Designing a small binder for a TrfB repressor domain

A tryptophan sits in a loop at one edge of this site, among helices and loops rich in lysine and arginine. The target is a TrfB transcriptional repressor domain-containing protein from Methylococcaceae.

Target sequence: MSAEREERRMSKAEFNAVRDLMKLTKDRTDAAYAVLVNGAGLKAVADQYGWTRQAVNGAVNSAMRARDKYRAAQEIEQNEIKALLPEGWDLVSMAAPVDLIEKFRISVSRRRSSK

Starting binder, 94 residues: SLTITIKLDMSEEEVEKFLNDLLNKLDDLVDFVKNEEYDEDAGTLTLELKAPESKVDDIISKVKEVVSKYPGVKEVEIVTDSGDKVVITNKNSN

A model of the two together, with the target as the first chain:
């Protein structure tokens, strides 16, 4: 199947992060959530709301546009931050055990102080 | 394709009713909805539609019909790919 089908999904976290940026009414937003997060079919959602499939697809398209704008903005911000870093430094984000995070933070702090 | 910009003075609940009625009435005239944006603060709804040029006059006619049922719709501007602009003022607006 095509990569376009895979690209038309969102995690719940991603959807909720961009929800207020979508400029959709509540029912249009909820319909997009059903398709993008829960994986519901366009016909099933259309039947639920009394809409056509293309009306549901329109809400989905608009939600995807909001996500694409958010991702582009995040990339710009990360690039600006990275551009300010000293040589040999990078920006990373990850989930890790708290004790390892604290050890890492101490190590970074020492490195920053030694210049 | 067509860009329809709609000036509104009504609740979001009424906007949802209007939008759903409009898209239902346009379903057989448009190929798909490319984008929609509802700006609550500005009171505007913008639709980007993909439709054959042969359907543009029918789309304009249907928009007029639906708009007349919703007093909270103040004005509609339709801009085509050729740059033609149609402004519809709702005779039944508040």
């Amino acid at each position: 199947m095509s990569a376009e089908r895979e690209e038309r999904r969102m995690s719940k976290a991603e959807f909720n992060a961009v929800r207020d940026l979508m400029k959709l009414t509540k029912d249009r937003t909820d319909a997009a959530y059903a398709v993008l997060v829960n994986g519901a079919g366009l016909k099933a959602v259309a039947d639920q709301y009394g809409w056509t499939r293309q009306a549901v697809n329109g809400a989905v398209n608009s939600a995807m546009r909001a996500r694409d704008k958010y991702r582009a903005a995040q990339e710009i911000e990360q690039n600006e931050i990275k551009a300010l870093l000293p040589e040999g430094w990078d920006l990373v984000s990850m989930a890790a055990p708290v004790d390892l995070i604290e050890k890492f933070r101490i190590s970074v702090s020492r490195r920053r102080s030694s210049k | 394709s067509l860009t329809i910009t709609i000036k509104l003075d009504m609740s979001e609940e009424e906007v949802e009713k209007f939008l759903n009625d409009l898209l239902n009435k346009l379903d057989d005239l448009v190929d798909f909805v490319k984008n929609e944006e509802y700006d609550e603060d500005a009171g505007t709804l913008t639709l980007e539609l993909k439709a054959p040029e042969s359907k543009v006059d029918d789309i304009i006619s249907k928009v007029k019909e639906v708009v007349s049922k919703y007093p909270g719709v103040k004005e509609v501007e339709i801009v085509t790919d050729s740059g033609d602009k149609v402004v519809i003022t709702n005779k039944n607006s508040n």

The binder meets the target mainly through its first helix and second strand. Each candidate carries substitutions in the binder and is compared with the reference, the best design so far. Nothing here is measured in a lab: every structure and every outcome comes from computer prediction.

1. Q: Do V30T and N35D sacrifice predicted binding strength? A: No, it is preserved. In a binder loop, T30 forms a hydrogen bond to target Q54, which valine only brushes. On the second strand, D35 trades asparagine's hydrogen bonds to target S62 and R65 for a salt bridge with R65, and binder E37 pairs with target K23. Gains and losses may cancel, and the starting design remains the reference.

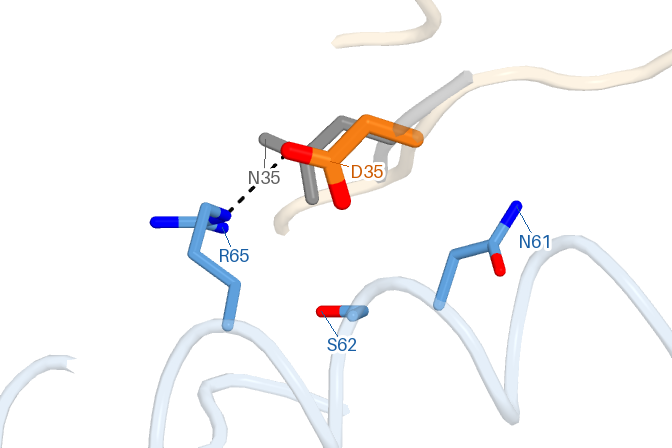
N35D beside target N61, S62 and R65, with the old side chain gray, the new one orange and target residues blue, as in all the close-ups. Each close-up shows one of several predicted models, with close polar atoms joined by dashes; a bond that most other predictions lack is treated as absent in the text.

2. Q: True or false: the E16L, K34D candidate is predicted to bind less tightly than the reference. A: True, much less tightly, and it cannot be placed reliably. Binder E16, on the first helix, hydrogen-bonds to target T25 and the backbone of target K26 and D27, which a leucine side chain cannot do. Binder K34 makes only glancing contact, so E16L is the likelier cause, though it is not tested alone.

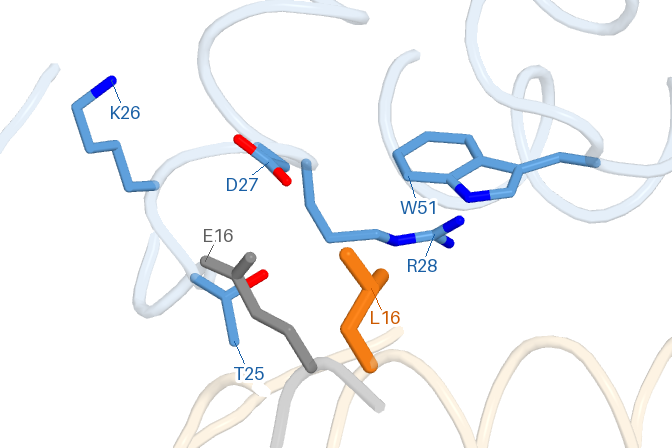
E16L with target T25, K26, D27, R28 and W51.

3. Q: With E12K, does the modelled binder still hold onto the target as well as before? A: No, it holds on less well, and its position becomes uncertain. Binder E12, a turn from E16, rests on target T25 and hydrogen-bonds to the backbone of target K26. Lysine reverses the charge, which plausibly suits this basic stretch poorly.

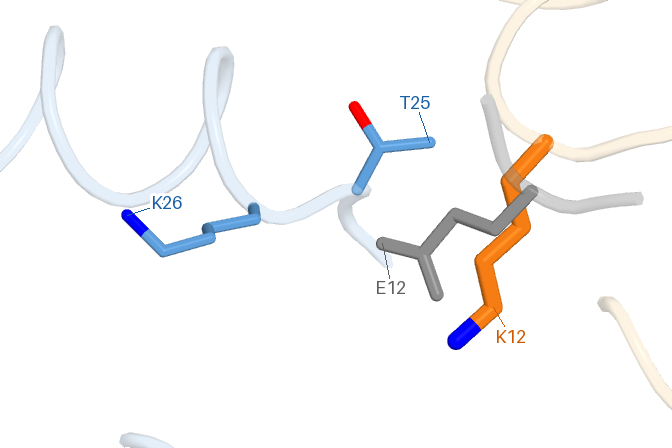
E12K next to target T25 and K26.

4. Q: Suppose N20L were present. Would the design be predicted to become a poorer binder? A: No, a better one. Binder N20, on the first helix, both hydrogen-bonds to the site's tryptophan, target W51, and lies against it. Leucine keeps only the packing, which suggests that a nonpolar partner for the ring is worth more than the hydrogen bond. This candidate becomes the reference.

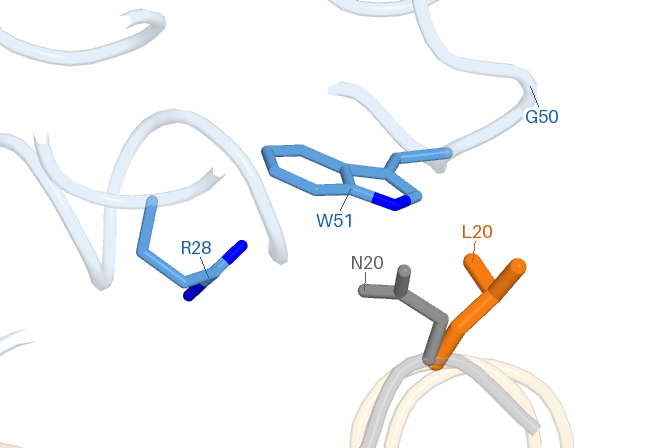
N20L among target R28, G50 and W51.

5. Q: Do E36R, E37R and E48K cost the binder any predicted strength? A: Yes, a great deal, and no dependable pose emerges. In the reference, binder E36 forms a salt bridge with target R28, E37 lies against target K23, and E48, on the third strand, pairs with target R65. Putting positive charges opposite these basic residues probably turns attraction into repulsion, though each substitution's share is unknown.

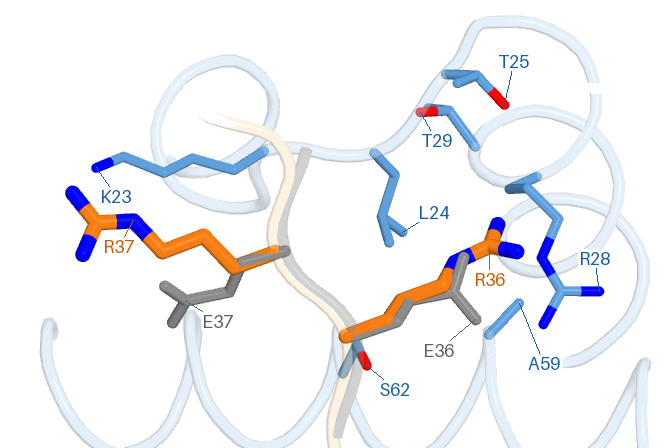
E36R and E37R, laid onto the earlier design's pose, near target K23, L24, R28 and S62.

6. Q: True or false: K34Q with E36L weakens predicted binding. A: True, sharply, and the binder's placement is in doubt. Binder K34 only grazes target N61, whereas E36 packs against target L24 and R28 and pairs with the arginine's charge. Leucine could supply packing but no salt bridge, so the missing acid is the more plausible explanation.

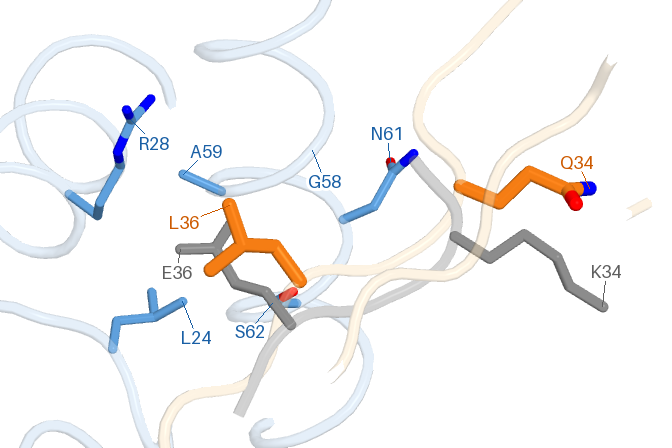
E36L and K34Q with target L24, R28, N61 and S62.

7. Q: Is the E16S, V33A, E36D candidate expected to hold the target as well as the reference does? A: No, far less well, with no trustworthy pose. All these side chains get shorter. Serine may not reach E16's partners, alanine offers less to target G58 than valine, and aspartate may fall short of target R28. Keeping the charge at binder position 36 is not enough to save this combination.

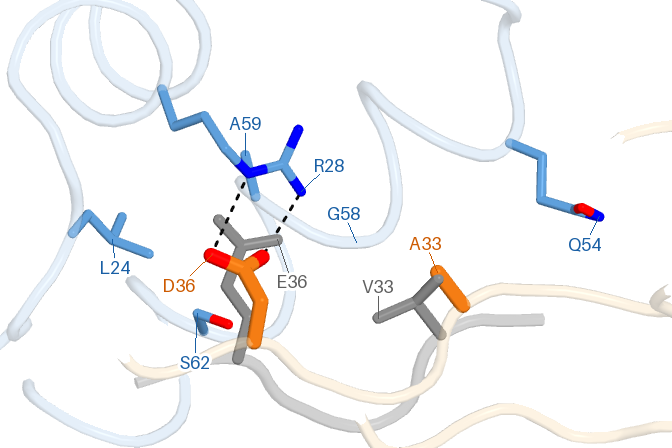
E36D and V33A near target L24, R28, Q54 and G58.

8. Q: Suppose the binder carried N24K and K34L. Would its predicted binding be poorer? A: No, much better. Binder N24, on the first helix, skims target G50, W51 and T52, while K24 has no consistent contact. L34 touches the target as lightly as lysine does. Elsewhere, binder L20 gains packing on target R28 and E37 a salt bridge with target K69, while E16 loses its bond to the target K26 backbone. The substituted residues' own contacts do not explain the gain. Both substitutions enter the reference.

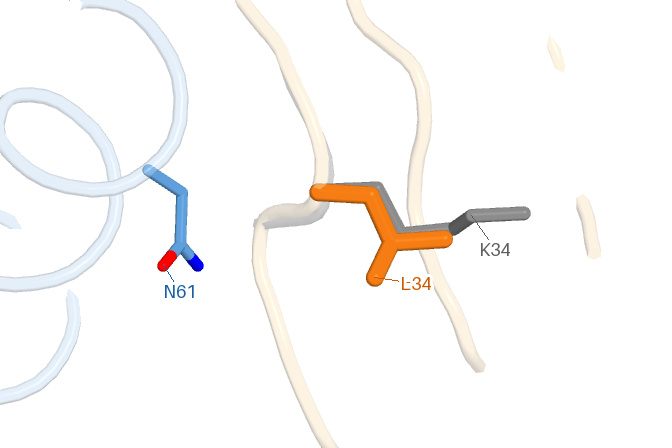
K34L beside target N61.

9. Q: Is predicted strength sacrificed by E12I, E16D and L19F? A: Yes, heavily, and the model cannot settle on a pose. All sit on the binder's first helix. Isoleucine removes an acid beside target T25 and K26, aspartate shortens E16's reach, and phenylalanine adds bulk where L19 meets target R28. Any of these could contribute.

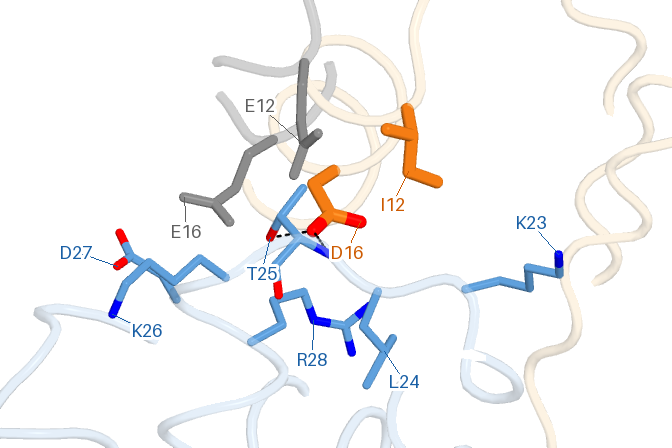
E16D and E12I along the target stretch from K23 to R28.

10. Q: True or false: the E16S, D27I, N35L candidate binds less tightly in the model. A: True, by a wide margin, and its pose is unreliable. Binder D27 hydrogen-bonds to target T52 and Q54, and binder N35 to target S62. Nonpolar side chains cannot make those bonds, and E16 is shortened too, so the loss may be spread across the interface.

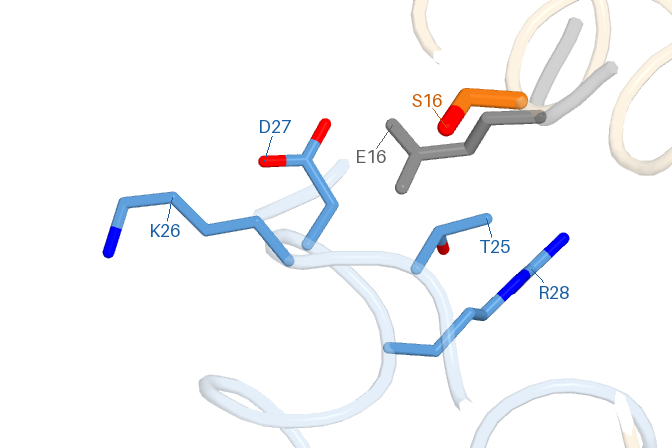
E16S facing target T25, K26, D27 and R28.

11. Q: With F32I, L34K and N35G, is the predicted hold as good as before? A: Yes, and even better. On the second strand, I32 keeps the backbone hydrogen bond to target Q54, and the restored K34 stays peripheral. G35 gives up asparagine's bond to target S62 and its packing on R65. Binder V33 gains packing on target Q54, while L20 loses it on target R28. The strand may sit more comfortably, but no single substitution can be credited. This becomes the reference.

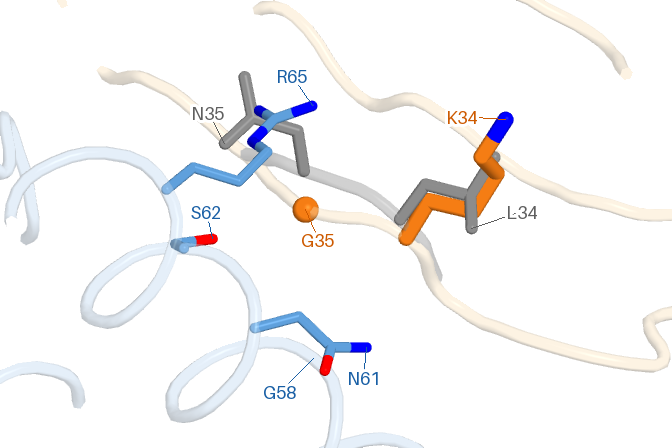
N35G and L34K with target G58, N61, S62 and R65.

12. Q: Suppose L20N were introduced. Would the modelled binder be a poorer one? A: Yes, a poorer one. Asparagine still lies against target W51, but without a hydrogen bond. Binder K24 and E36 pick up bonds to the target backbone, while E37 loses its salt bridge with target K69. This reversal of candidate 4 supports the inference that leucine suits the tryptophan better.

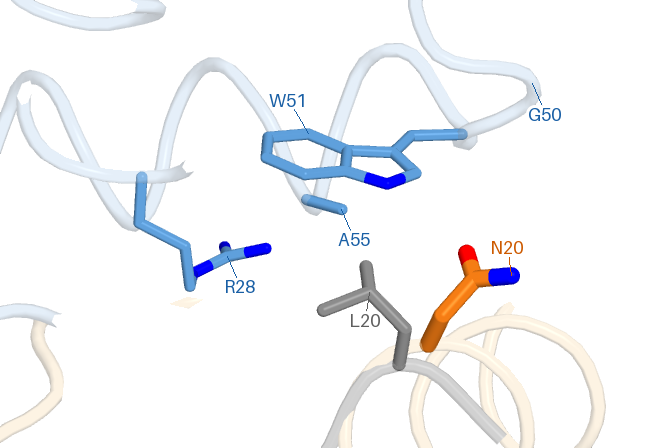
L20N near target R28, G50, W51 and A55.

13. Q: Do L23A, E37N and E48D give up predicted binding strength? A: Yes, a large amount. On the binder's helix, A23 hardly reaches target A55, against which leucine packs. N37 still rests on target K23 but has no charge to pair with K69. D48 keeps the salt bridge to target R65, which points toward the other two substitutions.

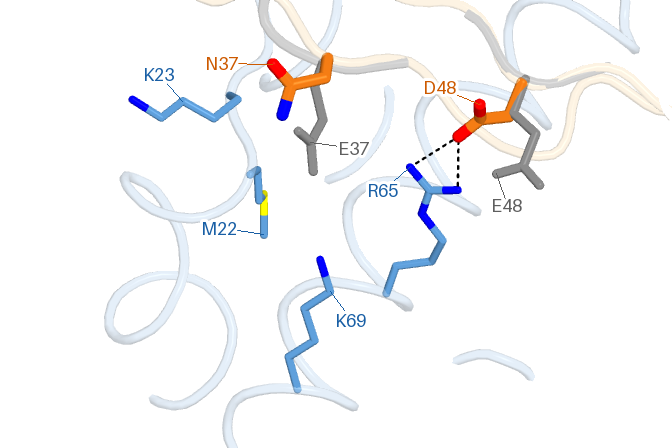
E37N and E48D with target M22, K23, R65 and K69.

14. Q: True or false: E16I with L20F loosens predicted binding. A: True, greatly. Binder I16 still packs against target T25 but lacks glutamate's hydrogen bonds to T25 and the backbone of target D27. F20 covers target G50 as well as W51, and binder K34 gains a backbone bond to target R65. The added contact evidently does not make up for what is lost.

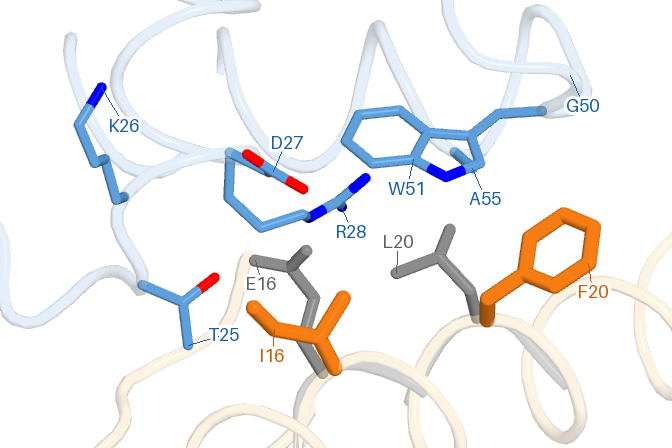
E16I and L20F near target T25, D27, G50 and W51.

15. Q: Does the E16S, L20F, E37W candidate keep the reference's predicted hold? A: No, it holds on less well. Binder S16 hydrogen-bonds to target T25 and D27 but loses glutamate's packing. F20 again meets target G50 and W51, and W37 lies against target K23 and R65 without the K69 salt bridge. The drop is smaller than for candidate 14, perhaps because position 16 still makes hydrogen bonds, though position 37 also differs.

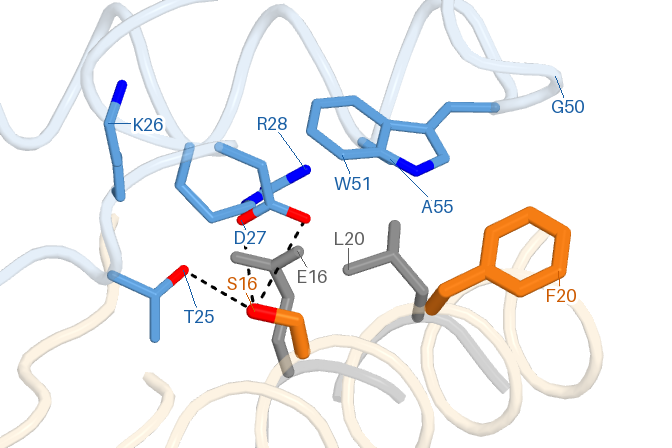
E16S and L20F with target T25, D27, G50 and W51.

16. Q: Suppose E12D were present. Would predicted binding be poorer? A: No, about as good as before. The shorter D12 only brushes target T25 and loses the bond to the target K26 backbone, while binder K34 gains a backbone bond to target R65. Set beside E12K, this suggests that charge matters more here than exact contacts. The reference is unchanged.

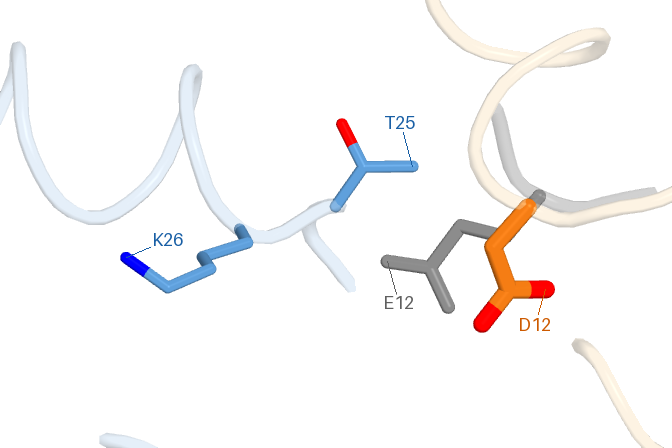
E12D beside target T25 and K26.

17. Q: Do D27T, V30A and G35D sacrifice strength in the prediction? A: Yes, severely, leaving no convincing pose. Threonine removes the carboxylate with which binder D27 engages target T52 and Q54. Binder V30 bonds to Q54 through its backbone, which alanine retains, and G35 makes little contact. Aspartate at position 35 is tolerated in candidate 1, so D27T is a reasonable but unproven suspect.

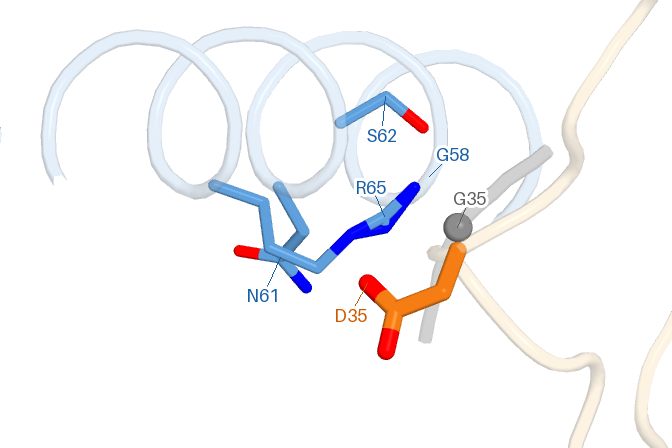
G35D near target G58, N61, S62 and R65.

The best design overall is candidate 11, which differs from the start by N20L, N24K, F32I and N35G. Its interface is modelled with confidence, and it is predicted to bind much better than the starting design.

Final binder: SLTITIKLDMSEEEVEKFLLDLLKKLDDLVDIVKGEEYDEDAGTLTLELKAPESKVDDIISKVKEVVSKYPGVKEVEIVTDSGDKVVITNKNSN

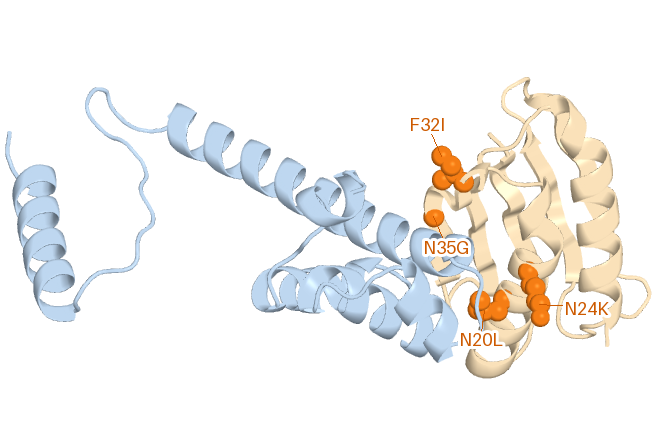
The final complex, with the target pale blue, the binder pale orange and side chains that differ from the start as orange spheres.

What does this target want from a binder? The predictions favor a helix with leucine at position 20 against target W51, the best-isolated gain, flanked by L19 on target R28 and L23 on target A55. The same helix carries an acid at position 12, glutamate at 16 for the target's T25 to D27 stretch, and aspartate at 27 for target T52 and Q54.

Along the strands, the predictions favor glutamates at binder positions 36, 37 and 48, paired with target R28, K69 and R65, though aspartate keeps the bridge at 48. The backbone at binder positions 30, 32, 33, 36 and 38 supplies further hydrogen bonds, while positions 34 and 35 accept varied side chains.

The predictions argue against positive charges in place of the interface acids, and against shortening or removing the acids at binder positions 16, 27 and 36. Apart from E12K, those cautions rest on combined substitutions, so the weight of each position remains an inference.